# Interface mutations in a minibinder against a Solanum lipid-recognition protein

The target was an MD-2-related lipid-recognition domain-containing protein from Solanum, possibly a single domain of it.

Target sequence: MRINSDPIEYIVDIENASSKPAVIYCTIGQDVFKRVVLPGVGPNYIDCPITPQGDNKITCDIDLIVLGKLHVHFDLFNFERDRNNCDDGHFCSWEIQEEGVCMGSKTDCKLFFMWNK

Starting binder, 71 residues: SKYPTEAHLKEAKAVLLEIESDLKNNPKRNSPKNQAELRRTQIVIPIAEVMIARAKARDAAIAAGLTPPDQ

The target site combined strand residues, including Phe33, Lys34, Arg35 and Val36, with loops bearing Pro21, Leu38, Pro39 and Val41. The binder met it with an N-terminal loop and two helices. All structures and effects described here are unverified predictions from a structural model. Each trial mutated the best design so far, called the parent sequence, and was compared with it. Residues belong to the binder unless marked as the target's.

## The N-terminal loop and adjoining helices

With Lys2His, Glu37Pro, Arg40Phe and Ile47Glu, the binder was expected to bind far less tightly. No reliable complex emerged. Loop residue Lys2 had touched target Ala17. In helix 2, Glu37 had formed a salt bridge with target Arg35, Arg40 had lain near that same positive charge, and Ile47 had met target Val41. Proline may have distorted the helix, and glutamate was an unlikely partner for valine.

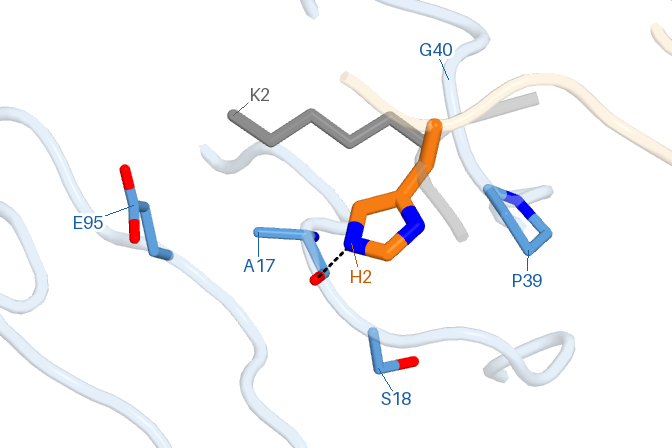
Lys2His near target Ala17, Ser18 and Pro39, with the old side chain gray, the new one orange and target residues blue. Here and below, any dashes link polar atoms that lie close in one sampled model; the description keeps to bonds found in a majority of the models.

Ser1Leu, Pro4Glu, Val15Ala and Met51Arg together strongly disfavored predicted binding. The binder's placement became uncertain. Ser1 had only grazed the target, but Pro4 and Met51 (helix 2) had rested against target Val41, and Val15 (helix 1) against target Val36. Charging or shrinking these nonpolar side chains plausibly weakened hydrophobic contact.

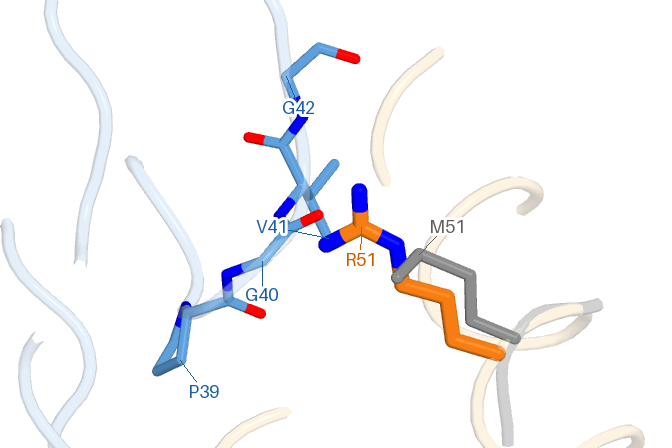
Met51Arg laid onto the earlier pose, near target Gly40 and Val41.

The Tyr3Leu, His8Tyr variant had weaker computed binding than the parent sequence. Its position was unresolved. Loop residue Tyr3 had brushed target Pro39, while His8, in helix 1, had hydrogen-bonded to the backbone of target Ser19 amid target Pro21, Leu38 and Pro39. Tyrosine may have been too large there.

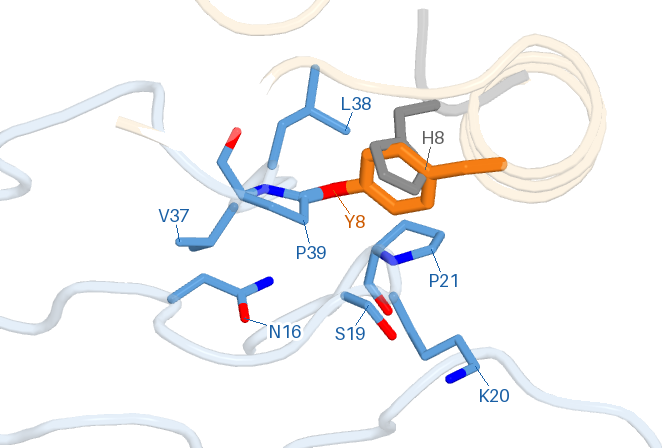
His8Tyr among target Ser19, Pro21, Leu38 and Pro39.

Tyr3His and His8Asn, placed in the parent sequence, shifted predicted binding favorably. His3 remained peripheral, and Asn8 kept contact with target Pro39. Lys2 additionally reached target Gly40, and Val15 reached target Val23. A smaller polar residue at position 8 may have let helix 1 settle better, although neither mutation was tested alone. This variant became the parent sequence.

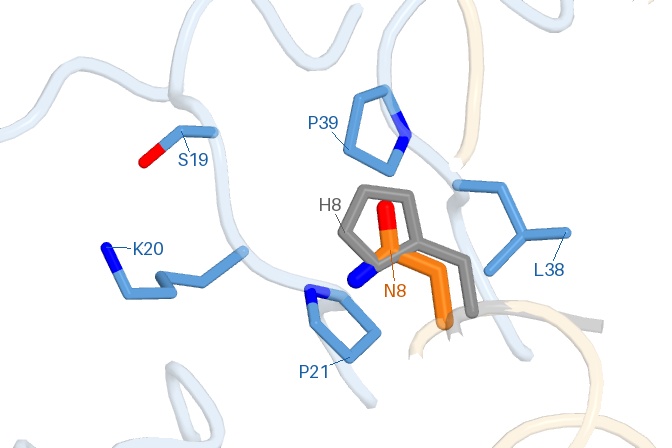
His8Asn beside target Ser19, Pro21 and Pro39.

Introducing Lys2Leu and Glu37Val greatly decreased predicted affinity. No dependable arrangement was found. Lys2 had hydrogen-bonded to the backbone of target Ala17, and Glu37 had lain against target Phe33 while pairing with target Arg35. Neither new side chain could make polar bonds, and valine also suits helices poorly.

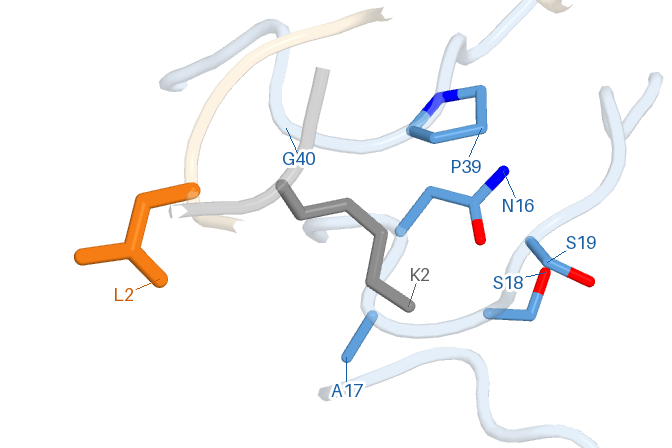
Lys2Leu near target Ala17, Ser18, Pro39 and Gly40.

## The helical faces and the target strand

With Asn8Glu and Glu11Gln, both in helix 1, binding was expected to be much weaker. The complex was poorly defined. Asn8 had contacted target Pro39, and Glu11 target Pro21. Because glutamine nearly matches glutamate in shape, a new charge among the prolines at position 8 seemed the likelier cause.

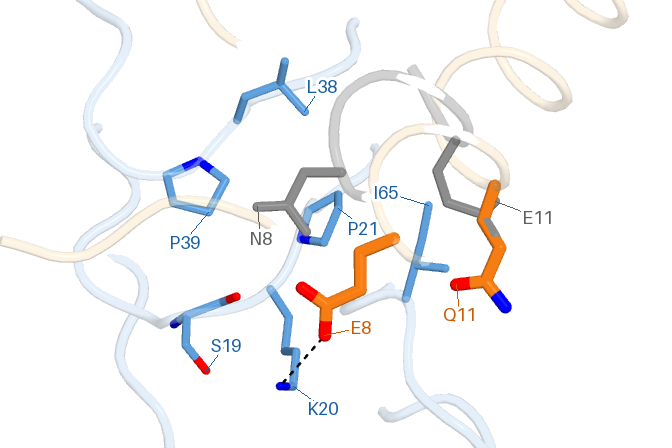
Asn8Glu and Glu11Gln near target Pro21 and Pro39.

Thr41Gln and Val44Trp, in helix 2, had a roughly neutral influence on predicted binding. Thr41 had touched target Val36, whereas Gln41 hydrogen-bonded to the backbone of target Lys34 and Val36. Trp44 traded contact with target Leu38 for target Val41 and Gly42. Leu16 reached target Val36, but Glu18 lost its salt bridge to target Lys34 and Glu37 left target Phe33. Gains and losses apparently cancelled, and the parent sequence was kept.

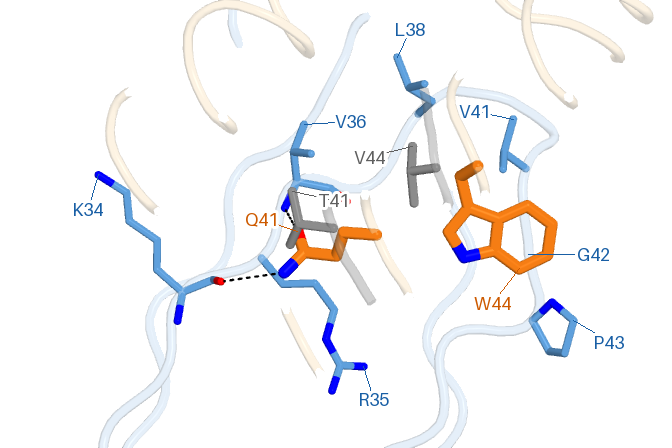
Thr41Gln and Val44Trp along target Lys34, Val36, Leu38 and Val41.

For the Asn8Trp, Glu37Phe variant, computed binding fell far below that of the parent sequence. It could not be placed reliably. Tryptophan probably crowded the space beside target Pro39, and phenylalanine could not replace the salt bridge to target Arg35.

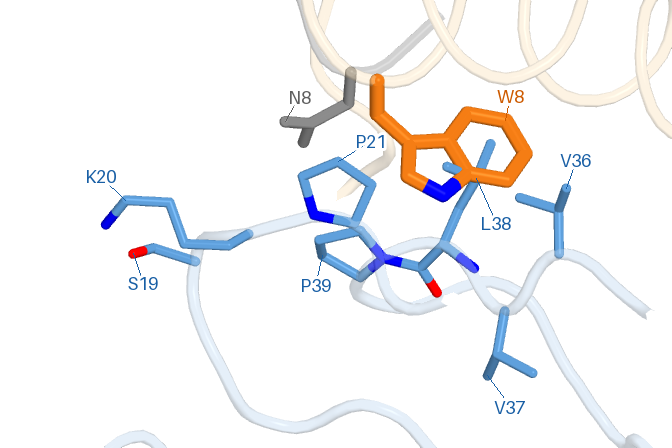
Asn8Trp laid onto the earlier pose, near target Pro21, Leu38 and Pro39.

Glu11Leu and Val15Asp, in helix 1, shifted predicted binding sharply for the worse. No clear binding mode remained. Glu11 had touched target Pro21, and Val15 had nestled against target Val23 and Val36. Burying aspartate against those valines would be costly and may have outweighed any benefit from leucine.

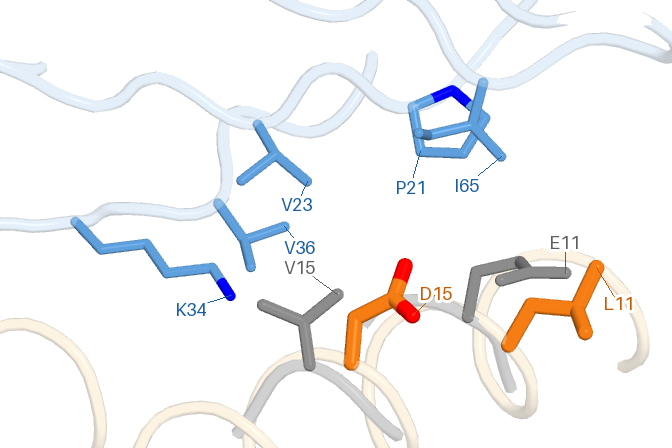
Val15Asp and Glu11Leu laid onto the earlier pose, near target Pro21, Val23 and Val36.

Introducing Glu18Ala and Glu37Met greatly reduced modelled affinity. The binder's orientation was uncertain. Glu18, in helix 1, had paired with target Lys34, and Glu37 with target Arg35, so the variant presumably lost its charge complementarity to this basic stretch.

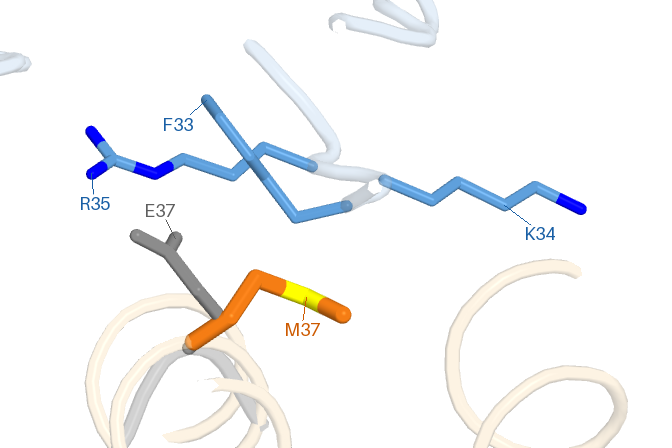
Glu37Met laid onto the earlier pose, beside target Phe33, Lys34 and Arg35.

With Glu37Gln and Arg40Tyr, the binder was expected to bind much less tightly. Gln37 still touched target Phe33, but a hydrogen bond to target Arg35 replaced the salt bridge. Tyr40 removed the like-charge pairing with that arginine and hydrogen-bonded to target Asn44 and the backbone of target Pro43, while Lys2 left target Pro39 and Gly40. The new bonds apparently did not compensate for the losses.

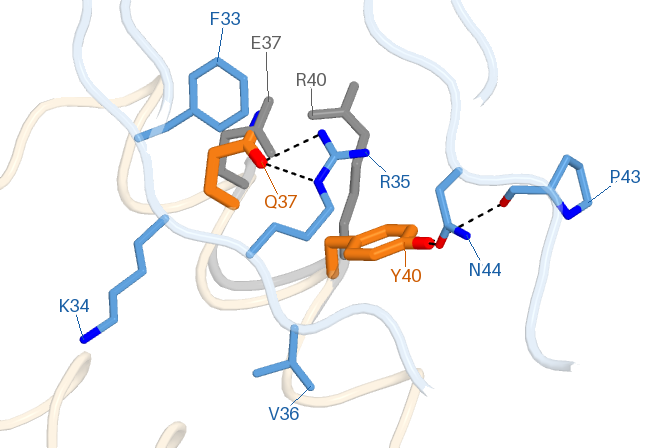
Arg40Tyr and Glu37Gln near target Phe33, Arg35, Pro43 and Asn44.

Lys2Phe and Glu37Arg heavily disfavored predicted binding. No trustworthy complex formed. Phenylalanine replaced a lysine that had hydrogen-bonded to target Ala17, and arginine likely turned attraction to target Arg35 into repulsion.

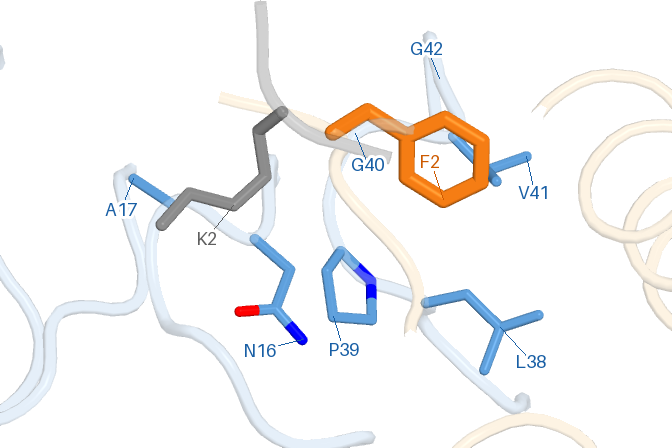
Lys2Phe laid onto the earlier pose, near target Ala17, Pro39 and Gly40.

The variant carrying Asn8Ile, Ile19Tyr, Lys33Asn and Thr41Trp had far weaker computed binding. Its contacts were unresolved. The original residues, spread over both helices, had met target Pro39, Lys34, Asp31 and Val36, respectively. Added bulk, lost polarity at position 8 or lost charge near target Asp31 could each have contributed.

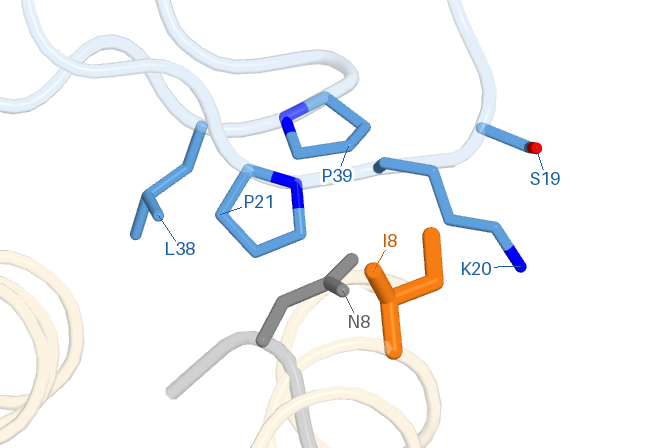
Asn8Ile among target Ser19, Pro21, Leu38 and Pro39.

Glu11Gln and Val44Thr, placed in the parent sequence, shifted predicted binding strongly for the better. Gln11 still met target Pro21 and Thr44 target Leu38, so the contacts explained little of the gain. Thr41 acquired a hydrogen bond to the backbone of target Val36, while Glu18 lost its salt bridge to target Lys34, suggesting that bridge was dispensable. Glu11Gln had also accompanied Asn8Glu, which further implicated Glu8 in that earlier loss. Both mutations were carried forward.

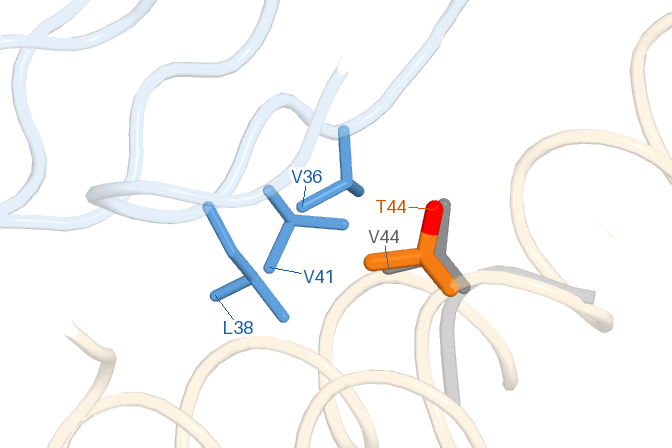
Val44Thr near target Val36, Leu38 and Val41.

## The interhelical loop and nearby helices

Introducing Lys28Asp, Asn30Asp, Asn34Thr and Ala36Met increased predicted affinity. Positions 28 and 30, in the loop, and 36, in helix 2, made no lasting target contact before or after, and Thr34 gave up the hydrogen bond from Asn34 to the backbone of target Val32. The binder shifted, however. Asn8 moved its hydrogen bond from the backbone of target Ser19 to that of target Ile65, Ala12 met target Pro21, and Leu16 met target Val36. The benefit was probably indirect, and this variant became the parent sequence.

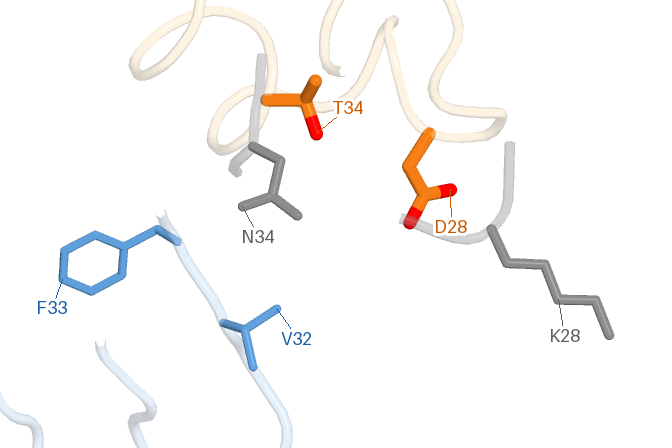
Asn34Thr and Lys28Asp, shown with target Val32 and Phe33.

With Gln11Glu and Leu16Thr, in helix 1, the binder was expected to bind less tightly. Position 11 moved from target Ile65 back to target Pro21, and Thr16 only skimmed target Val36. The binder shifted again, returning Asn8 to target Ser19 and parting Ala12 from target Pro21. The restored charge or the shorter side chain may have undone the previous fit, and the parent sequence was retained.

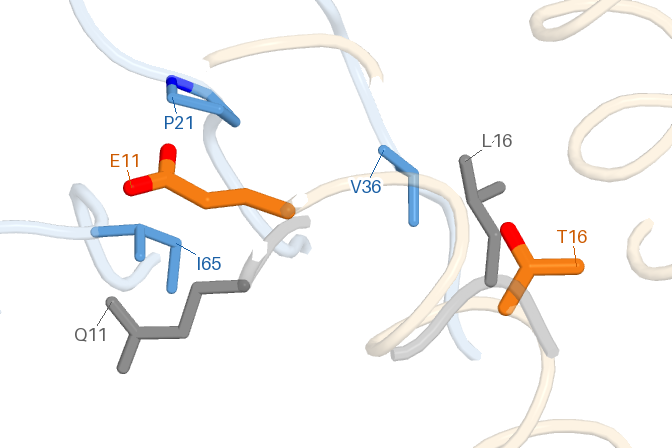
Gln11Glu and Leu16Thr near target Pro21, Val36 and Ile65.

## The whole interface

The best design carried Tyr3His, His8Asn, Glu11Gln, Lys28Asp, Asn30Asp, Asn34Thr, Ala36Met and Val44Thr. It was predicted to bind far better than the starting binder, through a confidently modelled interface.

Final sequence: SKHPTEANLKQAKAVLLEIESDLKNNPDRDSPKTQMELRRTQITIPIAEVMIARAKARDAAIAAGLTPPDQ

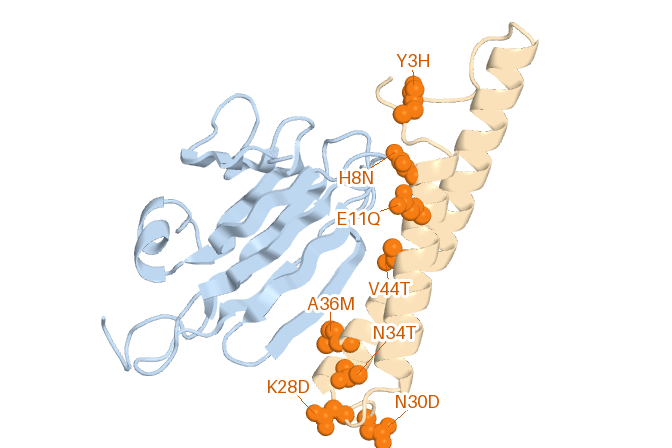
The final complex, with the target pale blue, the binder pale orange and side chains that differ from the start as orange spheres.

The predictions favored a compact, neutral, polar residue at position 8, where asparagine reached the backbone of target Ile65, with glutamine nearby at position 11. They favored nonpolar side chains over the hydrophobic surface: Pro4 against target Pro39, Ala12 against target Pro21, Val15 and Leu16 against target Val36, and Ile47 and Met51 against target Leu38, which also accommodated Thr44. Along the strand, Ile19 lay against target Lys34 and Arg35, Lys33 paired with target Asp31, and Glu37 with target Arg35.

The predictions disfavored every variant that replaced Glu37, even with glutamine, as well as those with larger or nonpolar substitutes at position 8 or new charges on the hydrophobic face. Because mutations always came in groups, these preferences remained inferences.